Mutating a nanobody against a bacterial DUF86 domain-containing protein

The target is a bacterial DUF86 domain-containing protein.

Target sequence: MLRDWIQFYDDLIEFCSRILDYTAGLTREDFEESKVIYDATVRNVELIGEAAKNIPEQIRLQIPDVPWQRLIATRNILAHDYFGINNDILWDIIENKVPELAHKLRTVKKQLPALFDENTL

Starting nanobody, numbered sequentially along the chain: QVQLVESGGGLVQAGGSLRLSCAASERDDDIYAMGWFRQAPGKEREFVAAIYWRNGRTDYADSVKGRFTISRDNNKNTISLQMNSLKPEDTAVYYCAAVDIGKRGLREEYFNHWGQGTQVTVSS

Predicted structure:
């Protein structure tokens, strides 16, 4: 069985963690005024969508609590950065979606440890 | 489940200092923030200070700014609260608490792990 997807799964957790780290303690105004934090956050939202696409469907079906299709669709929304990003949607992702996703991803790892067995070299 | 254990409470004279510590029972990357609440007799529990676990940002209640400092141990799941220039109004049971990464913020209802509390008494 291929285990390459475990790295993409861990990447999802890492990208969520980056967004949480960047934005912890910031108001929406602070976030929107910090160009560096704003751009880094947008990039990691895009990376979440890209990493989700690399999780095999067979694995995604075993982890139905994660909203895989919504994650992939969120990347497509942000791919139109040239025409502007809807900051209301972006802030909702930061405030609500990413924290919930981070929690779900880590919970699954704890509840289904056999799925993440690292002994397949 | 994370279990939180406070230590360092006690009796101190006004103007004195005290240092509280809180240790988490297990290493857990799922913590968004840890902090302190306090409750004086007959009063509602109130926020004191918090530290965001991964980036080290801090937040303080206005009543303690400049007197209290929250910090974390980079190698352990431990936070500390250095309390300087203590006043009789600081007398309370101090509770360590933590927010899991499933919530973004420091609203009291987001704190889902609580210690048993440690008494701090400041005599005049």

No binding was measured, and every structure and outcome here is a computed prediction.

Trial 1 combined D30F, G102S and R104S. Here's my read on the prediction: probably a loss in affinity. In the parent, meaning the best design so far, D30 in CDR1 formed salt bridges with the target's R106 and K110. Phenylalanine lay against both, and against target H103, but had no charge to pair with them. In CDR3, R104 had hydrogen-bonded to the backbone of target T23 and L26, packed against W91 and I94, and paired with E95, whereas serine only grazed I94, E95 and P99. The binder's G102 had brushed target P99, E100 and H103, and serine there rested on H103. I suspect the lost charge pairs and the shrunken side chain at 104, though the mutations can't be separated.

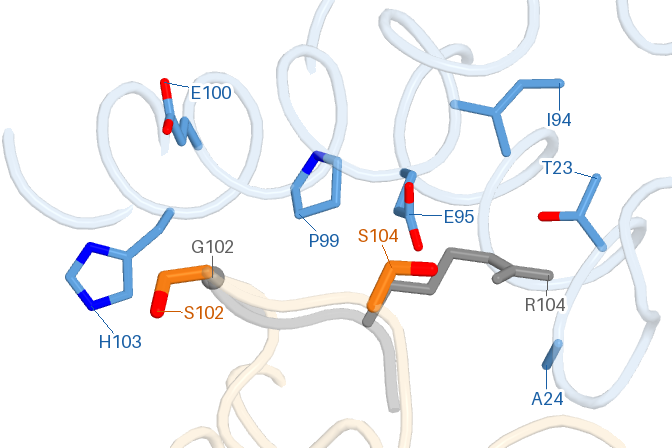
R104S and G102S near target T23, I94, E95, P99 and H103, with old side chains in gray, new ones in orange and target residues in blue. The close-ups each come from a single predicted structure, whose polar contacts are dashed; the text counts only contacts that most of the models share.

Trial 2 was G102N alone. Against the target, this form was predicted to perform far worse than the parent. No reliable binding pose emerged, so there were no new contacts to inspect. Glycine has no side chain and can adopt backbone angles that other residues find costly. Asparagine may have crowded target P99, E100 and H103, or changed the shape of CDR3.

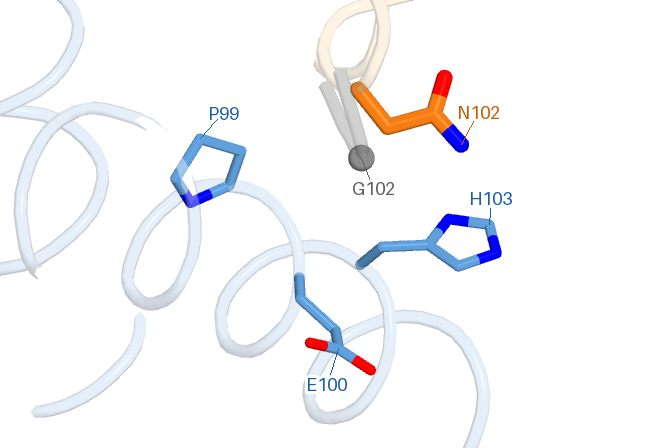
G102N beside target P99, E100 and H103.

Trial 3 made the CDR3 mutation I101L. Its computed effect on binding was negative. Isoleucine had packed against target L20, A102 and H103, and leucine kept L20 and A102 but lost H103. The two are equally large and similarly hydrophobic, but isoleucine branches closer to the backbone. That suggests this spot is sensitive to side-chain shape.

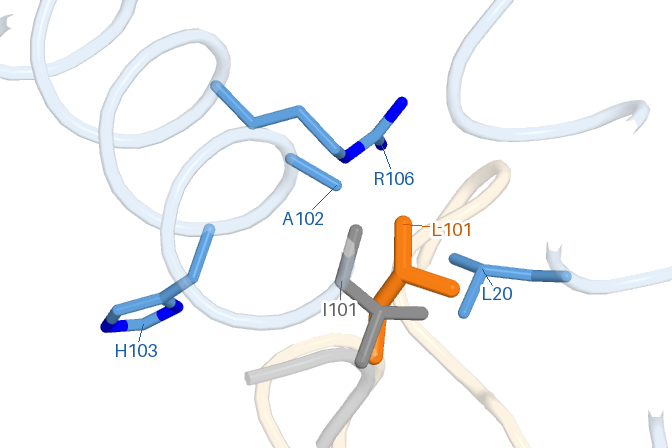
I101L among target L20, A102, H103 and R106.

Trial 4 brought together Y52F and R57Y in CDR2 with R104L in CDR3. The predicted binding verdict: much worsened. The complex could no longer be placed with confidence. The parent's Y52 had lain against A24 and G25 in a target loop, while R57 hydrogen-bonded to the backbone of target Y22 and A24 and leaned on L26. Arginine is well suited to reaching exposed backbone carbonyls, which tyrosine and leucine can't engage in the same way. Removing both arginines plausibly cost more than dropping the hydroxyl at 52.

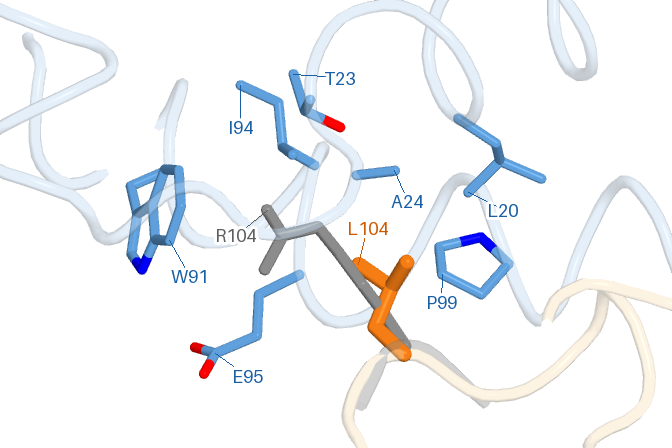
R104L with target T23, W91, I94, E95 and P99.

Trial 5 tested D29S, Y52H and R57Y. The binder with these mutations was predicted to underperform the parent badly, and it had no dependable pose. D29 in CDR1 had made only glancing contact with target R106, so it had little to lose directly. The CDR2 mutations look more consequential, since they put a smaller, more polar ring against target A24 and G25 and again removed the arginine that held the neighboring backbone.

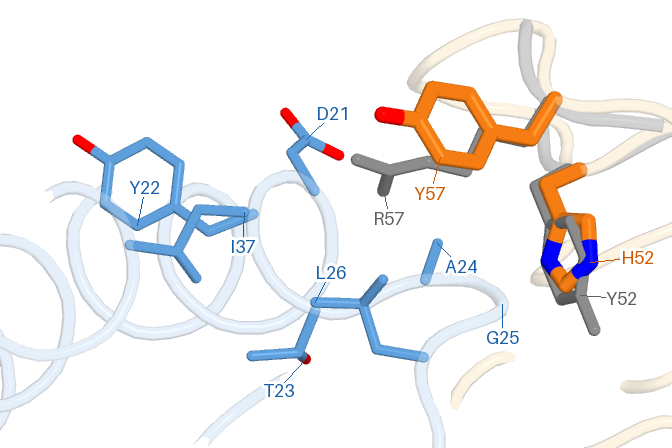
R57Y and Y52H along target Y22, A24, G25 and L26.

Trial 6 paired R57H with G102W. My read on the computed result: probably a large loss in affinity. Again there was no trustworthy pose. Histidine is shorter than arginine and mostly neutral, so it may not have reached the backbone of target Y22 and A24. Tryptophan, meanwhile, put the largest side chain where asparagine had already fared poorly. Either could account for the result.

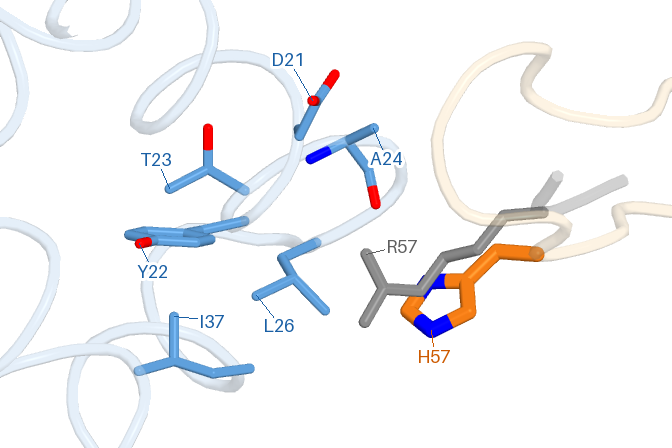
R57H near target Y22, A24 and L26.

Trial 7 combined Y52F with R104V. In the model, this form performed worse against the target than the parent did. F52 still packed against target A24 and G25, just as tyrosine had. V104 settled on target E95 and P99, but gave up the backbone hydrogen bonds, the salt bridge and the packing against W91 and I94. The contacts point to position 104, where valine seems too short to fill the site.

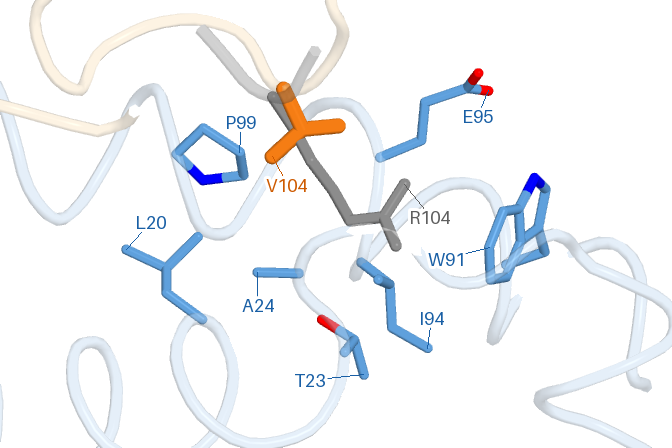
R104V facing target W91, I94, E95 and P99.

Trial 8 introduced Y52H, I101V and R104K. The predicted effect on binding was strongly negative, with no credible arrangement of the complex. Each mutation looks mild on paper. But histidine offers target A24 and G25 less hydrophobic surface, and valine is a carbon short of the isoleucine that sat against L20, A102 and H103. Lysine keeps the charge that paired with E95, but lacks arginine's flat, hydrogen-bonding head. Modest losses may have added up.

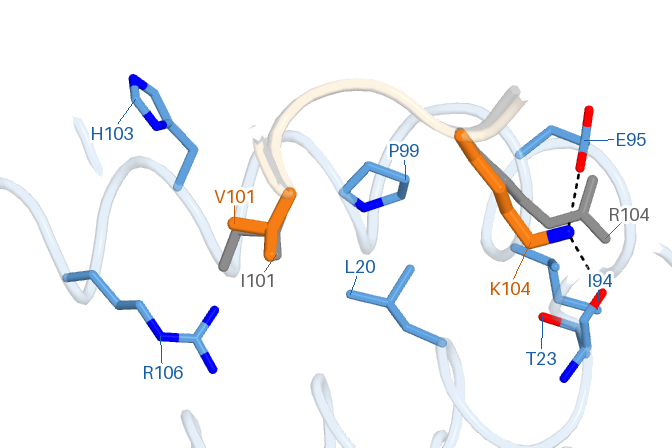
R104K and I101V with target L20, T23, I94, E95 and H103.

Trial 9 was K103L, in CDR3. The modelled verdict on binding: far weaker than the parent. No convincing pose remained, although the lysine had only brushed target P99. The contacts don't explain so large an effect. Perhaps the lysine's charge or its influence on the loop's shape mattered.

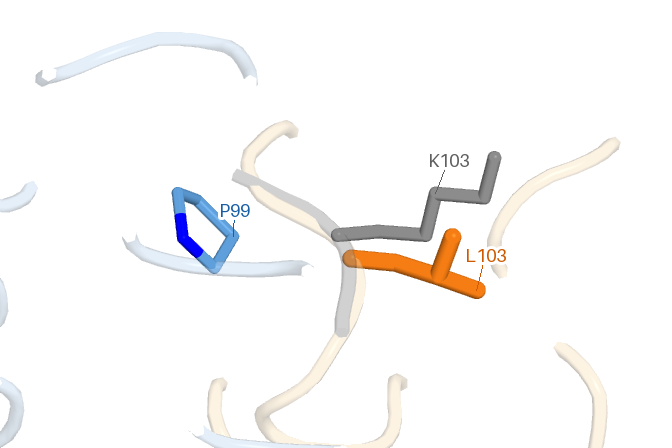
K103L next to target P99.

Trial 10 tested D30F, Y52R and G102A. This binder was predicted to fall far short of the parent, and its position on the target was left unresolved. The mutations removed the acid that paired with target R106 and K110, put a flexible, charged side chain against the small, uncharged A24 and G25, and added a methyl group at the binder's sensitive glycine. D30F had retained a pose in trial 1, which casts some suspicion on the other two or on the combination.

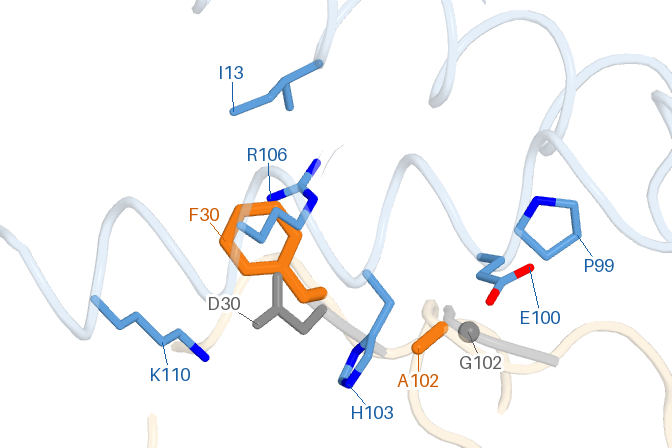
D30F and G102A, laid onto the parent's pose, near target P99, E100, H103, R106 and K110.

Trial 11 paired R54P in CDR2 with R104W. Here's my read on the model: probably a gain in affinity. R54 had formed a salt bridge with target D21, but also sat near the like-charged R106. Proline gave up the bridge, removed that possible repulsion and packed against target L20 and D21. It may also have stiffened the loop. W104 traded arginine's polar bonds for packing against target T23, A24, W91, I94 and E95, suggesting that a broad ring can fill this partly hydrophobic site as serine and valine could not. Elsewhere, the binder's N55 gained packing against D21, while I101 lost its contact with H103. Neither mutation can take sole credit, and both were carried into the new parent.

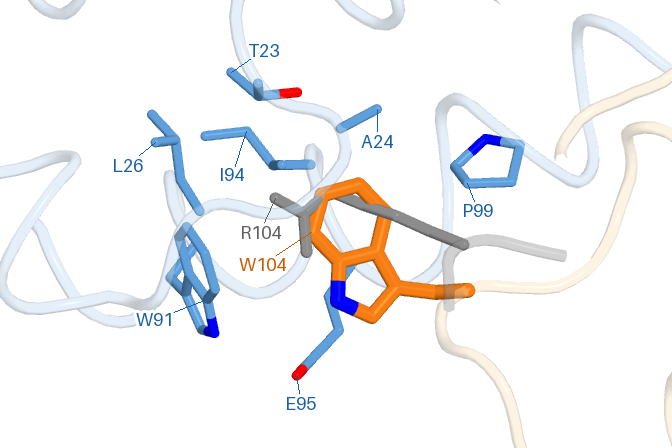
R104W against target T23, A24, W91, I94 and E95.

Trial 12 made Y32F, in CDR1. Against the target, this form was expected to perform better than the parent. Both rings packed against target A24, so the contacts don't show why. One possibility is that tyrosine's hydroxyl was partly shielded from water without a good hydrogen-bond partner, a cost phenylalanine avoids. Y32F was carried forward.

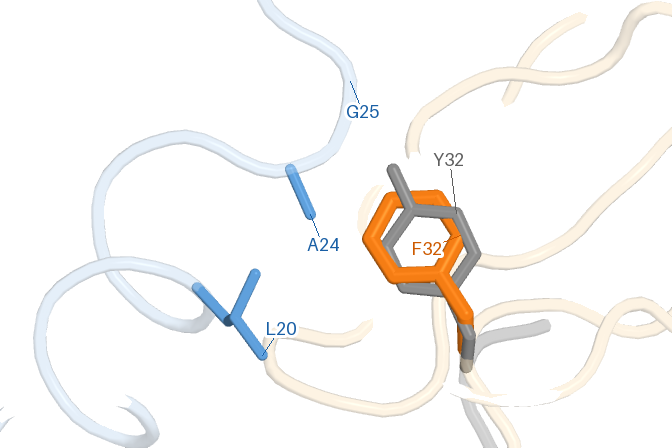
Y32F near target L20, A24 and G25.

Trial 13 was Y52G. Its modelled effect on binding was severely negative, and no well-defined pose survived. Glycine removed the whole ring that had covered target A24 and G25, and may also have loosened CDR2. Because this mutation came alone, it is the clearest sign that position 52 needs a side chain. Such small target residues leave the binder to supply most of the packing surface.

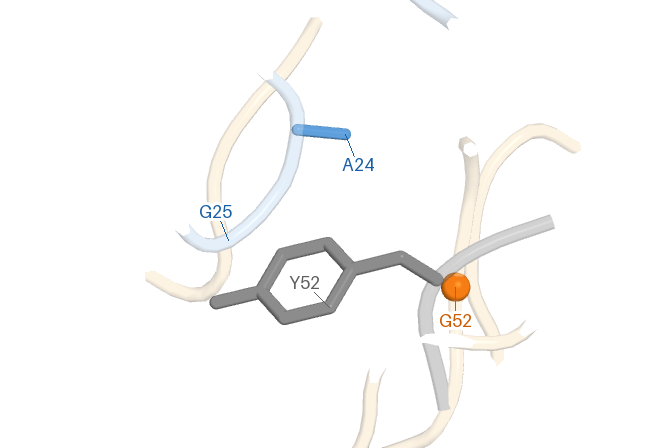
Y52G, laid onto the parent's pose, beside target A24 and G25.

Trial 14 combined Y52F, W104F and the CDR3 mutation E108I. The computed binding verdict: improved. F52 kept the packing against target A24 and G25. F104 retained everything tryptophan touched in the parent, namely target T23, A24, W91, I94, E95 and P99, and added L20, so the smaller ring may have seated better. The binder's I101 also picked up packing against target A102. Position 108 had no consistent contact with the target before or after, so any contribution from it was probably indirect. The mutations weren't tested apart, and all three went into the new parent.

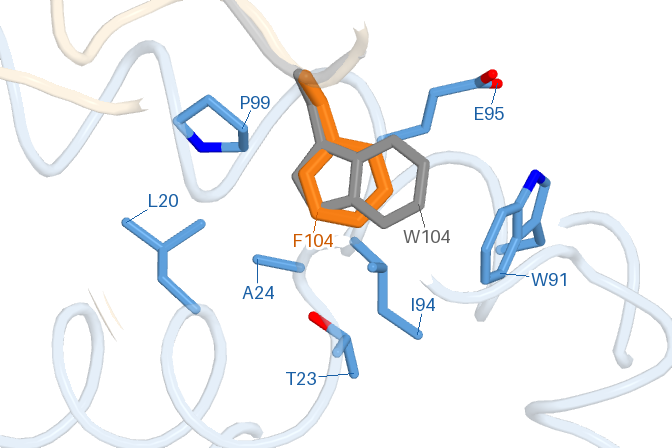
W104F among target L20, T23, A24, W91, I94, E95 and P99.

Trial 15 tried N55H in CDR2 with F104R. The binder carrying them was predicted to underperform the parent by a wide margin, with no reliable pose. N55 had hydrogen-bonded to the backbone of target D21 and A24 and packed against D21, a geometry that a bulkier histidine ring may not reproduce. F104R gave up the aromatic packing. Arginine at 104 had supported a pose in the starting design, so I suspect N55H contributed, though the rest of the binder had changed since then.

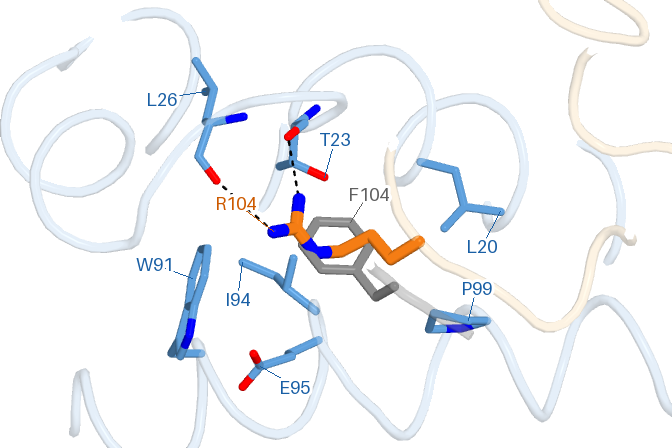
F104R with target L20, T23, W91, I94 and E95.

The best design overall was the one from trial 14, carrying Y32F, Y52F, R54P, R104F and E108I relative to the start. It was predicted to bind far better than the starting nanobody, and its interface was modelled with confidence.

Final sequence: QVQLVESGGGLVQAGGSLRLSCAASERDDDIFAMGWFRQAPGKEREFVAAIFWPNGRTDYADSVKGRFTISRDNNKNTISLQMNSLKPEDTAVYYCAAVDIGKFGLRIEYFNHWGQGTQVTVSS

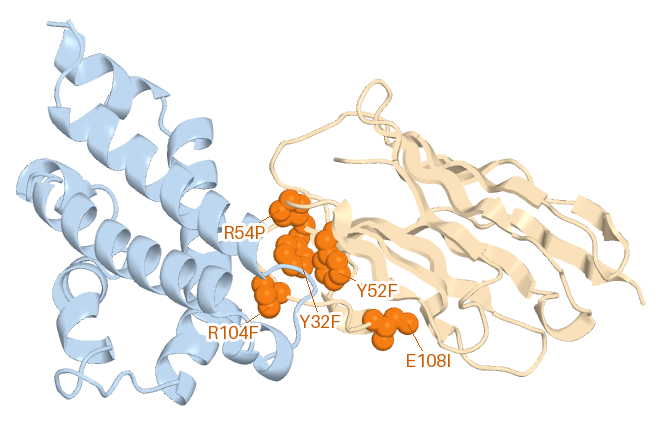
The final complex, with the target in pale blue, the binder in pale orange and the side chains that differ from the start as orange spheres.

For this target, the predictions favored an aromatic ring at binder position 104, filling the site lined by target L20, T23, A24, W91, I94, E95 and P99. Phenylalanine featured in the best design, with isoleucine at 101 packing nearby against target A102 and H103. They also favored rings at 32 and 52 over target A24 and G25, with phenylalanine preferred to tyrosine at 32. Proline at 54 suited target L20 and D21, though it was never tested alone.

Around that packing, the favored designs kept their polar contacts. N55 and R57 hydrogen-bonded to the target backbone at D21, Y22 and A24, D30 paired with target R106 and K110, and the backbone of D29 hydrogen-bonded to R106. Every variant that replaced D30, N55 or R57 was predicted to bind worse, although each carried other mutations too.

The predictions argued against leucine at 101, asparagine at 102, leucine at 103 and glycine at 52, each tested alone. Evidence from combinations also discouraged other replacements for G102, histidine or arginine at 52, and small, aliphatic or lysine side chains at 104. They favored leaving the binder's G102 and K103 as they were, however little those residues touched the target.